User: The target is a PadR N-terminal domain-containing transcription regulator from Actinomycetes.

Target sequence: MADDDTDPQPRLRSTSYAVLGLLSFGQELSGFDMKRWADWSLKFFYWAPSYSQIYGELHRLEELGLVVSRLDDNKNVQRKRGEREKRVYRITAAGERAVSAWTAEAAPEPAVLKHGIMLRAWLGHTAEPAKLREMVLAHRAQSERMRVLAEDHAQGAAPVPEWAYPVAVLNWSAQYYADEVARADTLLAELDRLAAQRKREARRKG

Starting nanobody, numbered sequentially along the chain: DVQLQASGGGSVQAGGSLRLSCVASQNTEDFPYVGWYRQVPGSQRERVALILMKSIYYAGSVEGRFTISRDNAKNSIYLQMNNLKPEDSAVYYCRAESDGNYWGQGTQVTVSS

Here is the predicted structure of the unmutated complex.
């Protein structure tokens, strides 16, 4: 008799595993808790989810039996910062197996670079050189801010053993943003060269 | 903008106790990371205790003597310090992290022999 119980774990999207992973540290979390913790860690390298995206994933995970929820009896905190959820979520044993199997055995997905500043620079012929320069300088400043935050979070979490892997990823992220600052400086130099060339071309025609 | 107000420092004899408080301008649940640091003049700030995503850490020099906690109803973070020693004398700073790194203004703890 064939044993259909040998089927693999339910198929989920990477964002579903990210939400499940937030719960894999053994804590009961509200959707608000998950949003804050994702912003503290995941946003540096993967995903800055909205509340709607988090709750959508939780609904799906609960239907699959990978998380469970209960009403939090502390009803007097309902109107704290934002629309605080009364409901807290916890990973199930099936959920733990699913995230473990995915982490260990899922086929690698190649990283895809989606870089909005590079897209706008690619369209640089449609903008004034000074505006392109402002855009890249703003990106440089934001990248420096992200580098500092990622370093601060990694340093703060470094002594907590259950966070060793997130710390490694935060340190990787800090280096990524340091490199973004360096790449912005290189692009600024190239934009200056291109602006001078456009000015020479304009004089030749005129 | 987040503001942290630290208090509860003072002078005590060795073996005594103090409880430090840090009141935040917003709900402490907003911060995945809260902690207490201390600094003596001429030295770098030393991490004393922290809560990170509900995990708790203590520096080895204070483990078993200090307890960090938070009370979300009062937007407060606490450090209960028992069996104080002269080497615990320092300015104590609370810290909170989210999209920014926020520090309290400090509160002095002085432990005499």
């Amino acid at each position: 008799m064939a044993d259909d119980d040998t089927d693999p774990q339910p198929r989920l999207r990477s964002t579903s595993y990210a939400v499940l992973g937030l719960l894999s540290f053994g804590q009961e979390l509200s959707g608000f808790d998950m949003k804050r913790w994702a912003d503290w860690s995941l946003k540096f390298f993967y995903w800055a989810p909205s509340y709607s995206q988090i709750y959508g994933e939780l609904h799906r995970l609960e239907e699959l039996g990978l998380v469970v929820s209960r009403l939090d009896d502390n009803k007097n905190v309902q109107r704290k910062r934002g629309e605080r959820e009364k409901r807290v979520y916890r990973i199930t044993a099936a959920g733990e197996r699913a995230v473990s199997a995915w982490t260990a055995e899922a086929a690698p997905e190649p990283a895809v670079l989606k870089h909005g500043i590079m897209l706008r620079a690619w369209l640089g012929h449609t903008a004034e050189p000074a505006k392109l320069r402002e855009m890249v300088l703003a990106h440089r400043a934001q990248s420096e801010r992200m580098r500092v935050l990622a370093e601060d979070h990694a340093q703060g979490a470094a002594p907590v053993p259950e966070w060793a892997y997130p710390v490694a990823v935060l340190n990787w992220s800090a280096q990524y943003y340091a490199d973004e600052v360096a790449r912005a400086d290189t692009l600024l130099a190239e934009l200056d060269r291109l602006a001078a060339q456009r000015k020479r071309e304009a004089r030749r025609k005129g | 903008d987040v503001q942290l107000q630290a208090s509860g420092g003072g002078s005590v004899q060795a073996g005594g106790s103090l409880r430090l408080s840090c009141v935040a301008s917003q709900n402490t649940e907003d911060f995945p990371y809260v902690g207490w640091y201390r600094q003596v003049p001429g030295s770098q700030r030393e991490r004393v205790a922290l809560i990170l995503m509900k995990s708790i850490y203590y520096a080895g020099s204070v483990e078993g003597r200090f307890t960090i906690s938070r009370d979300n109803a009062k937007n407060s973070i606490y450090l209960q310090m028992n069996n104080l020693k002269p080497e615990d004398s320092a300015v104590y700073y609370c810290r909170a992290e989210s999209d920014g790194n926020y520090w309290g203004q400090g509160t002095q703890v002085t432990v005499s022999s």

Advisor: All the structures and binding effects discussed here are computed predictions, not measurements.

User: The binder's Leu52, in CDR2, rests against the target's Trp40, Ala157 and Trp163. Hypothetically, would valine in its place make binding worse or better?

Advisor: Worse, by prediction. Valine keeps only Ala157, and is probably too short to reach both tryptophans from this pose.

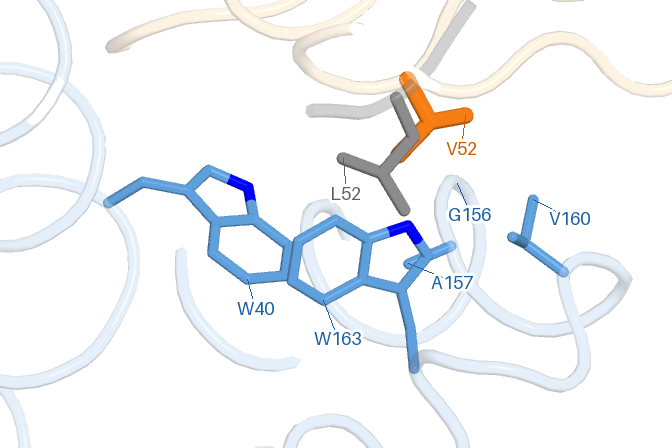
Valine (orange) in place of Leu52 (gray), with the target's Trp40, Ala157 and Trp163 in blue. Each close-up shows one of several predicted models, with close polar atoms joined by dashes; the discussion ignores those that don't recur across predictions.

User: The binder's Pro32, in CDR1, lies against the target's Arg36 and Trp40. Does binding survive glutamine in its place?

Advisor: No, it is predicted to weaken, and no reliable pose emerges. Proline may matter both as a stiffener for the loop and as a nonpolar surface against the tryptophan.

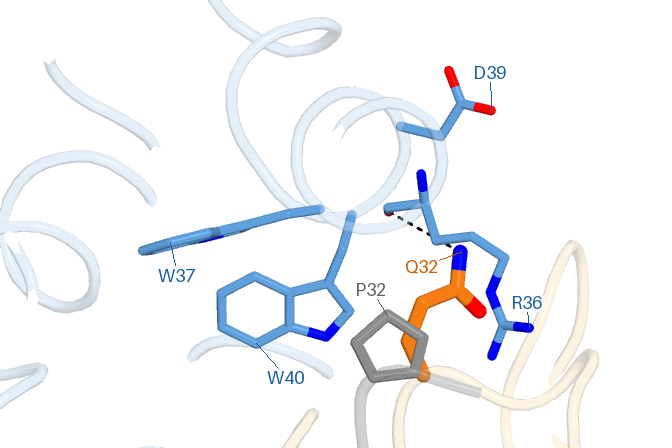
Glutamine in place of Pro32, near the target's Arg36 and Trp40.

User: Take those two positions, which share the target's Trp40. Is a variant with methionine in place of Pro32 and valine in place of Leu52 stronger?

Advisor: No, it's modelled as weaker. Methionine meets the target's Trp37, Trp40 and Trp163, while valine shifts to Val160 and Trp163. The binder's Arg47 and Ser55 lose hydrogen bonds, suggesting that the interface rearranges. Valine is already unfavorable alone, so methionine's own effect is unclear.

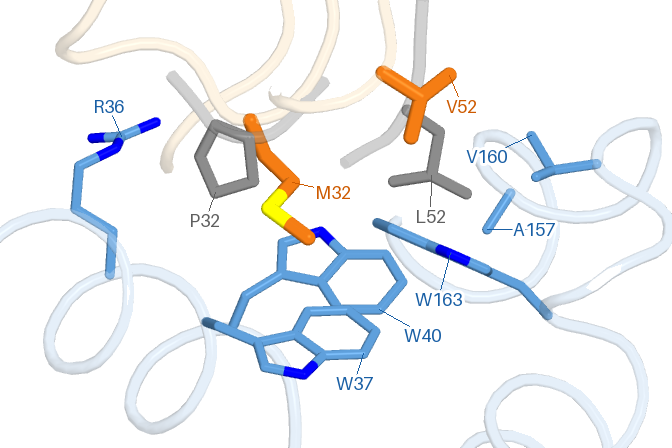
Methionine in place of Pro32 and valine in place of Leu52, among the target's Trp37, Trp40, Val160 and Trp163.

User: In CDR3, the backbone of the binder's Ser98 hydrogen-bonds to the target's His153. Would threonine in its place be worse or better?

Advisor: Neither, in the predictions. Threonine only grazes the target's Arg36, Trp40 and His153. The backbone bond disappears at no apparent cost, so it may not be essential.

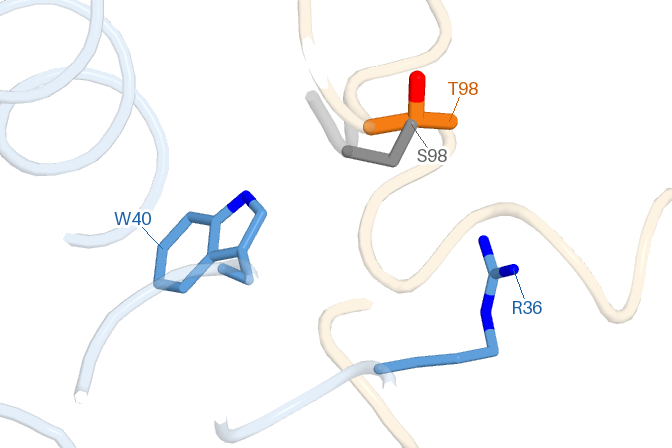
Threonine in place of Ser98, beside the target's Arg36 and Trp40.

User: The binder's Asp99 only brushes the target's Lys43, Arg145 and Leu149. Does binding stay intact with asparagine in its place?

Advisor: Yes, predicted binding is about the same. Asparagine hydrogen-bonds to the target's Lys43, but a polar contact at the edge of an interface competes with water and may add little.

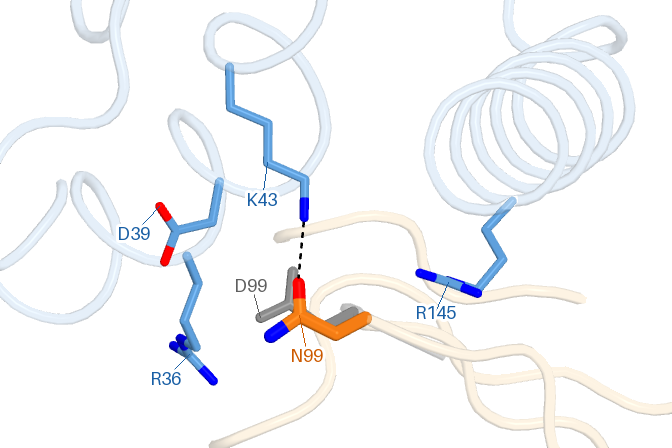
Asparagine in place of Asp99, near the target's Lys43 and Arg145.

User: Next come leucine in place of Val34, which has no steady target contact, and leucine in place of Lys54, which touches the target's Gln27 and hydrogen-bonds to its Glu28 backbone. Is this variant stronger?

Advisor: No, it's expected to be weaker. The binder's Leu54 keeps Gln27 but loses the hydrogen bond, and Leu34 makes no lasting contact. The lost bond could be responsible, as could extra bulk at 34 disturbing the nanobody's fold.

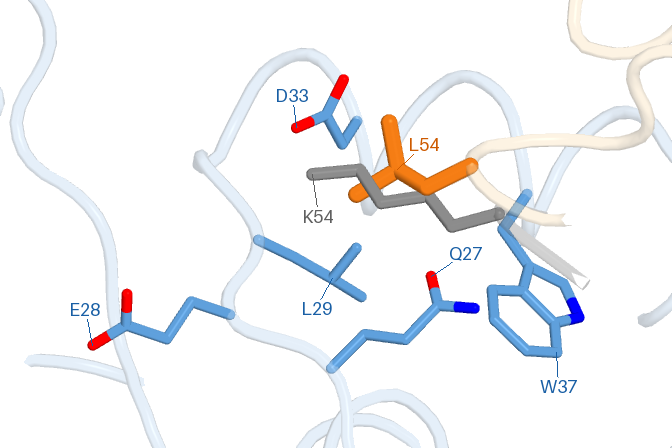
Leucine in place of Lys54, by the target's Gln27, Glu28 and Asp33.

User: The binder's Leu52 sits by the target's two tryptophans, and Ser98 bonds to its His153. Would phenylalanine in place of Leu52, with tyrosine in place of Ser98, hurt or help?

Advisor: Neither, as computed. Phenylalanine keeps leucine's partners and adds the target's Val160. Tyrosine retains the His153 bond and hydrogen-bonds to the target's Arg36 and Asp39. Elsewhere the binder's Ser55 loses its bond to the target's Glu162. Both rings seem to fit, though gains and losses may cancel.

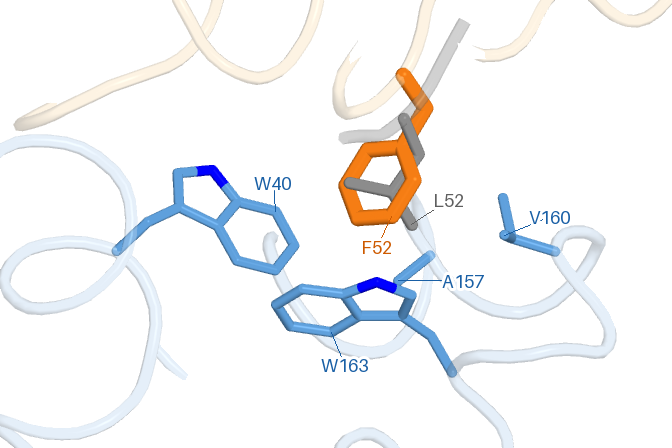
Phenylalanine in place of Leu52, among the target's Trp40, Ala157, Val160 and Trp163.

User: Back to the binder's Asp99, just within reach of the target's Lys43. Does binding hold up with glutamate in its place?

Advisor: Yes, it holds about level in the model. The longer side chain forms a salt bridge with Lys43 but also approaches the target's Asp39, so repulsion may offset attraction.

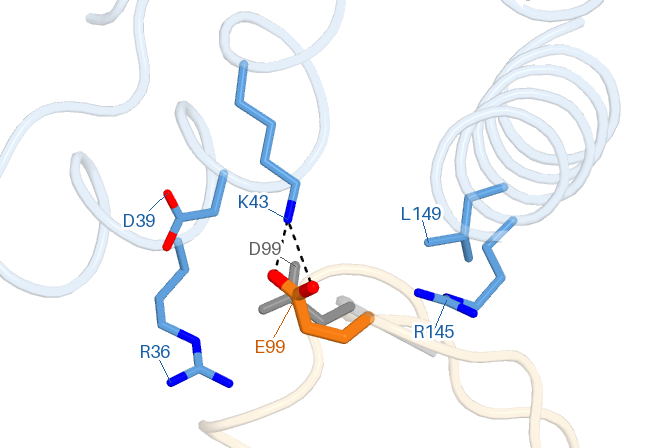
Glutamate in place of Asp99, near the target's Asp39 and Lys43.

User: The binder's Asn27 has no stable target contact, and Leu50 skims the target's Gly156, Pro159 and Val160. Is binding stronger with leucine in place of Asn27 and asparagine in place of Leu50?

Advisor: No, the prediction is weaker. Leu27 finds no steady partner, Asn50 only grazes Gly156, and the binder's Ser98 loses its backbone bond. A polar amide may suit that nonpolar patch poorly, but the two changes can't be separated.

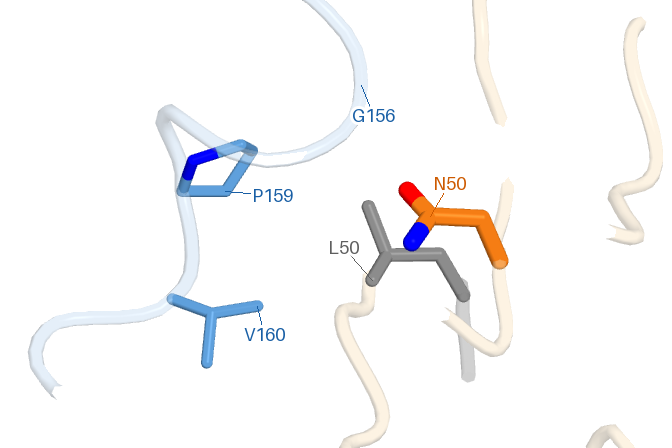
Asparagine in place of Leu50, facing the target's Gly156, Pro159 and Val160.

User: The binder's Tyr33 lies over the target's Gly156, and Lys54 meets its Gln27 and Glu28. Hypothetically, would arginine in place of both be worse or better?

Advisor: Far worse, by prediction, with no dependable pose. Glycine leaves room for a flat ring to lie close, a fit that arginine may lose. Arginine at 54 keeps the charge but changes the shape, so either change could contribute.

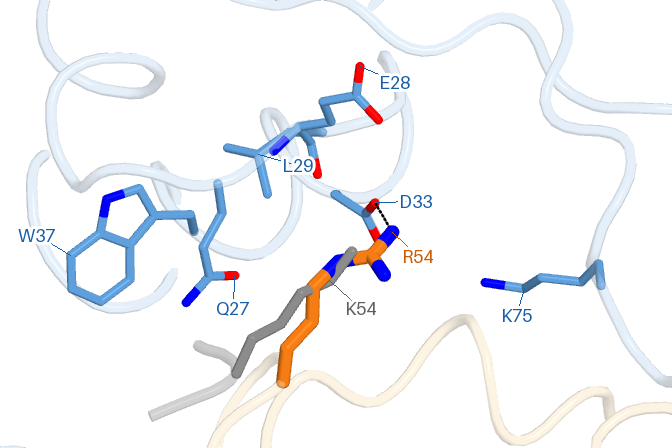
Arginine in place of Lys54, near the target's Gln27, Glu28 and Asp33.

User: Does binding survive methionine in place of Leu52, beside the target's tryptophans, together with phenylalanine in place of Ser55, which hydrogen-bonds to the target's Glu162?

Advisor: No, it is predicted to weaken. The complex is too uncertain to read contacts from, so they can't show which change is responsible.

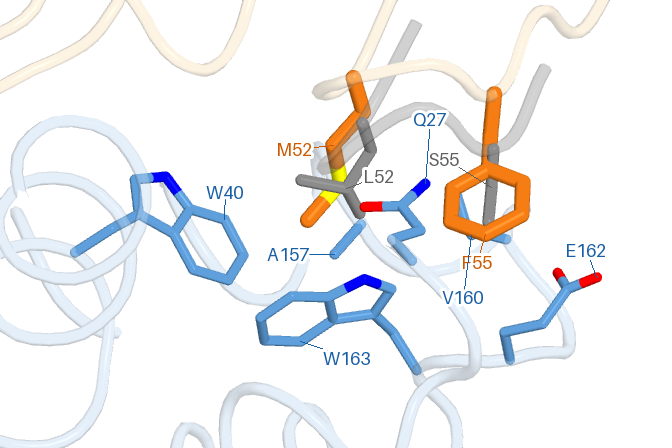
Methionine in place of Leu52 and phenylalanine in place of Ser55, near the target's Trp40, Glu162 and Trp163.

User: The binder's Glu29, in CDR1, makes only glancing contact with the target's Phe32 and Arg36. Does tyrosine in its place give a stronger binder?

Advisor: No, it's expected to bind about as well. Tyrosine leans on Phe32 and hydrogen-bonds to the target's Ser30 and Asp33. The contacts don't explain why this brings no gain.

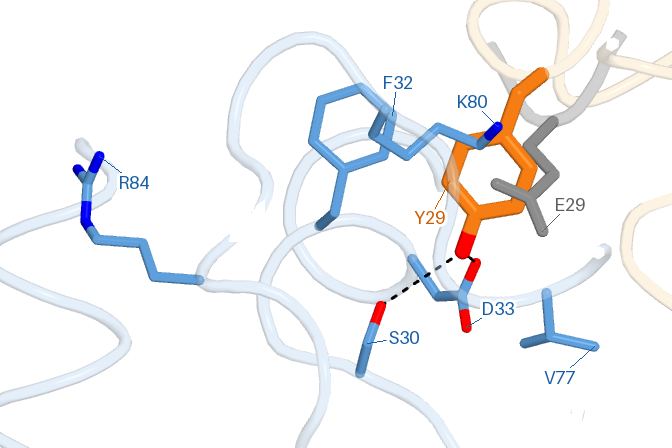
Tyrosine in place of Glu29, by the target's Ser30, Phe32 and Asp33.

User: Would arginine in place of Leu52, among the target's Trp40, Ala157 and Trp163, make binding worse or better?

Advisor: Far worse in the predictions, and no trustworthy pose is found. Arginine would probably have to bury its charge in a hydrophobic pocket, giving up water with no acidic partner to compensate.

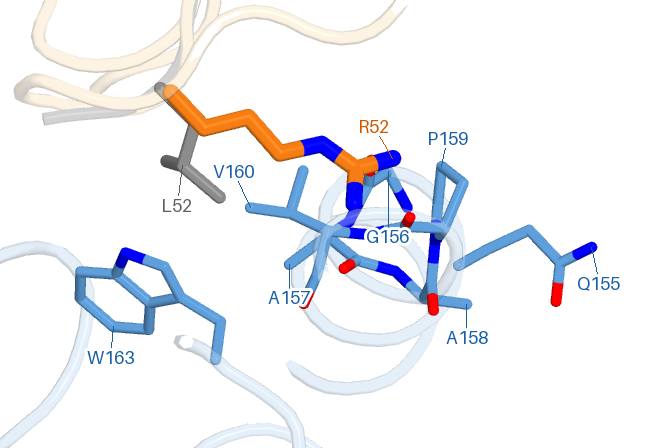
Arginine in place of Leu52, overlaid on the parent's pose near the target's Ala157, Val160 and Trp163.

User: The binder's Glu97, in CDR3, presses against the target's His153. Does binding survive serine in its place?

Advisor: Yes, and it is predicted to improve greatly, so this becomes the parent sequence. Serine hydrogen-bonds to the target's Trp40 and His153. The binder's Tyr33 now reaches Trp40, its Leu50 meets Val160, and its Arg95 bonds to the Asp152 backbone. Removing a long acidic side chain near the target's Asp152 probably lets the surfaces settle together.

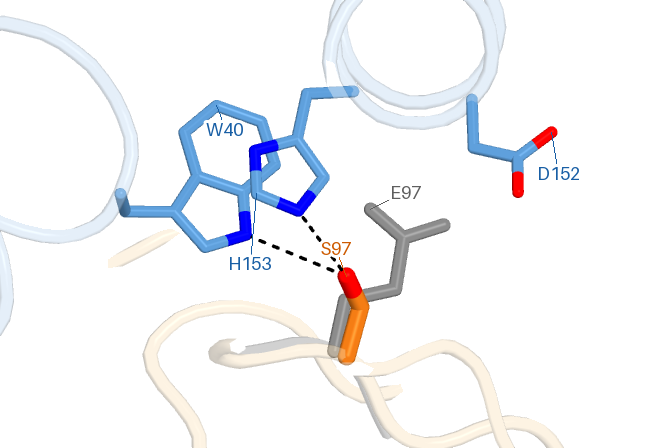
Serine in place of Glu97, with the target's Trp40, Asp152 and His153.

User: In this parent sequence, Ser55 hydrogen-bonds to the target's Glu162 and Trp163. Is a variant with phenylalanine in its place stronger?

Advisor: Yes, it's modelled as stronger, and Phe55 joins Ser97 in the parent sequence. The ring nestles against the target's Phe25, Gln27, Val160, Glu162 and Trp163, and this burial likely outweighs the lost hydrogen bonds. That casts suspicion on Met52 in the earlier pairing, although that variant also still had Glu97.

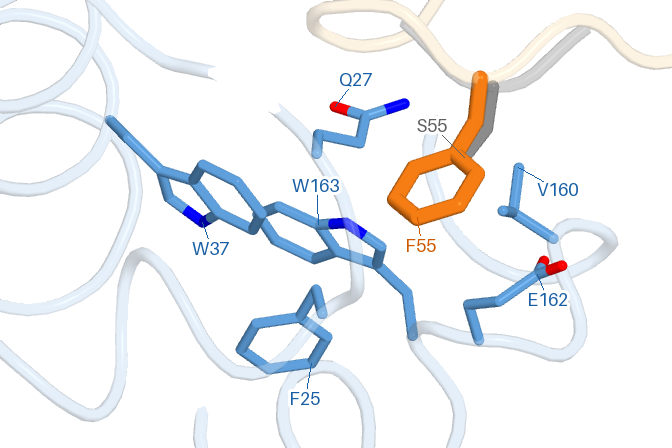
Phenylalanine in place of Ser55, among the target's Phe25, Gln27, Val160, Glu162 and Trp163.

User: The binder's Ser97 touches the target's Trp40 and hydrogen-bonds to it and to His153. With Phe55 present, would glutamate in place of Ser97 be worse or better?

Advisor: Worse, as computed, so serine stays. Glutamate bonds to the target's His153 backbone but brings its charge close to Asp152. The contacts that the binder's Tyr33, Leu50 and Arg95 gained with serine vanish, supporting the idea that glutamate holds the surfaces apart.

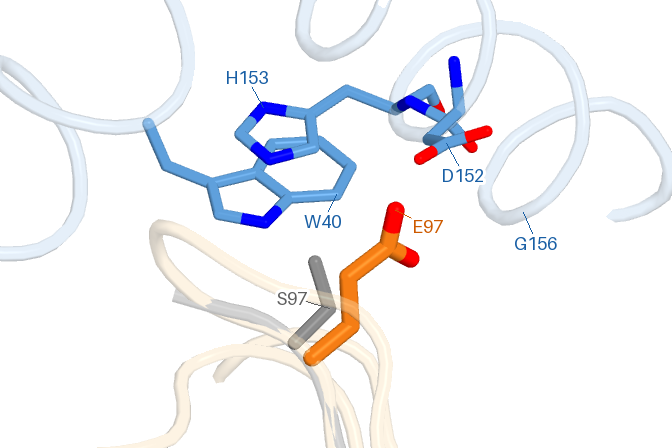
Glutamate in place of Ser97, near the target's Trp40, Asp152 and His153.

User: The binder's Asp99 now brushes the target's Leu149, and Asn101 rests on its Asp152. Does binding survive asparagine in place of Asp99 plus serine in place of Asn101?

Advisor: Yes, and predicted binding improves, so both changes enter the parent sequence. Asparagine hydrogen-bonds to the target's Lys43 and lies against Leu149, while serine bonds to Asp152 through backbone and side chain. The binder's Arg95 gains a salt bridge to Asp152, and its Gly100 bonds to His153 as Ser97 and Ser98 let go. This network may explain the gain. Asn99 alone is neutral in the starting design, but neither change is isolated in this parent.

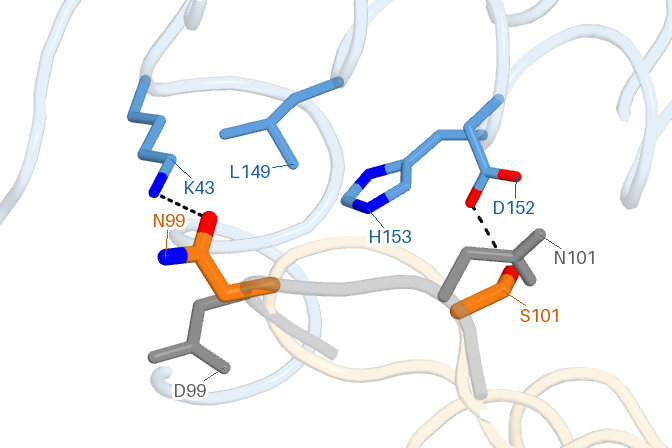
Asparagine in place of Asp99 and serine in place of Asn101, with the target's Lys43, Leu149, Asp152 and His153.

User: Which design comes out best overall?

Advisor: The one carrying Phe55, Ser97, Asn99 and Ser101. Its interface is modelled with confidence, and it is predicted to bind far better than the starting design.

Its sequence: DVQLQASGGGSVQAGGSLRLSCVASQNTEDFPYVGWYRQVPGSQRERVALILMKFIYYAGSVEGRFTISRDNAKNSIYLQMNNLKPEDSAVYYCRASSNGSYWGQGTQVTVSS

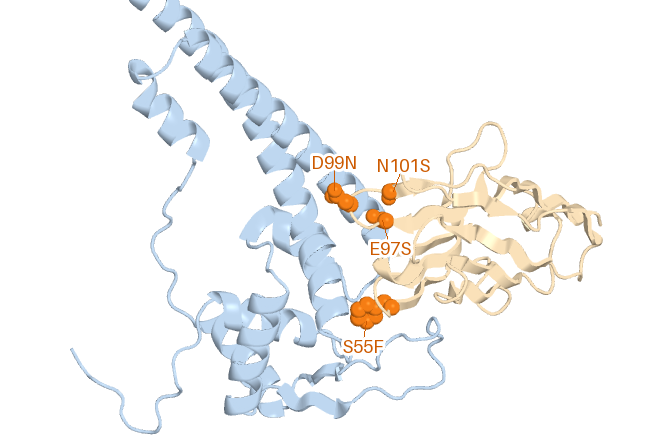
The whole final complex, with the target pale blue, the binder pale orange and the changed side chains as orange spheres.

User: What does this target want from a binder?

Advisor: The predictions favor hydrophobic cover for the target's Trp40, Pro159, Val160 and Trp163. The binder supplies it with Pro32 and Tyr33 in CDR1, and with Leu50, a sizeable nonpolar residue such as leucine at 52, and phenylalanine at 55 in CDR2. Around that core, the binder's Lys54 pairs with the target's Glu28 backbone and Asp33, and its framework Arg47 holds the Gln155 backbone.

Near the target's Asp152 and His153, they favor a small, neutral, polar residue at binder position 97, with Arg95 providing the opposite charge to Asp152. Asn99 and Ser101 are favored as a pair. Extra contacts from binder positions 29, 98 or 99 don't by themselves promise a gain.

They disfavor glutamate at 97, valine or arginine at 52, and glutamine at 32. Replacing the binder's Tyr33, Leu50 or Lys54 also looks risky, though that evidence comes only from paired changes.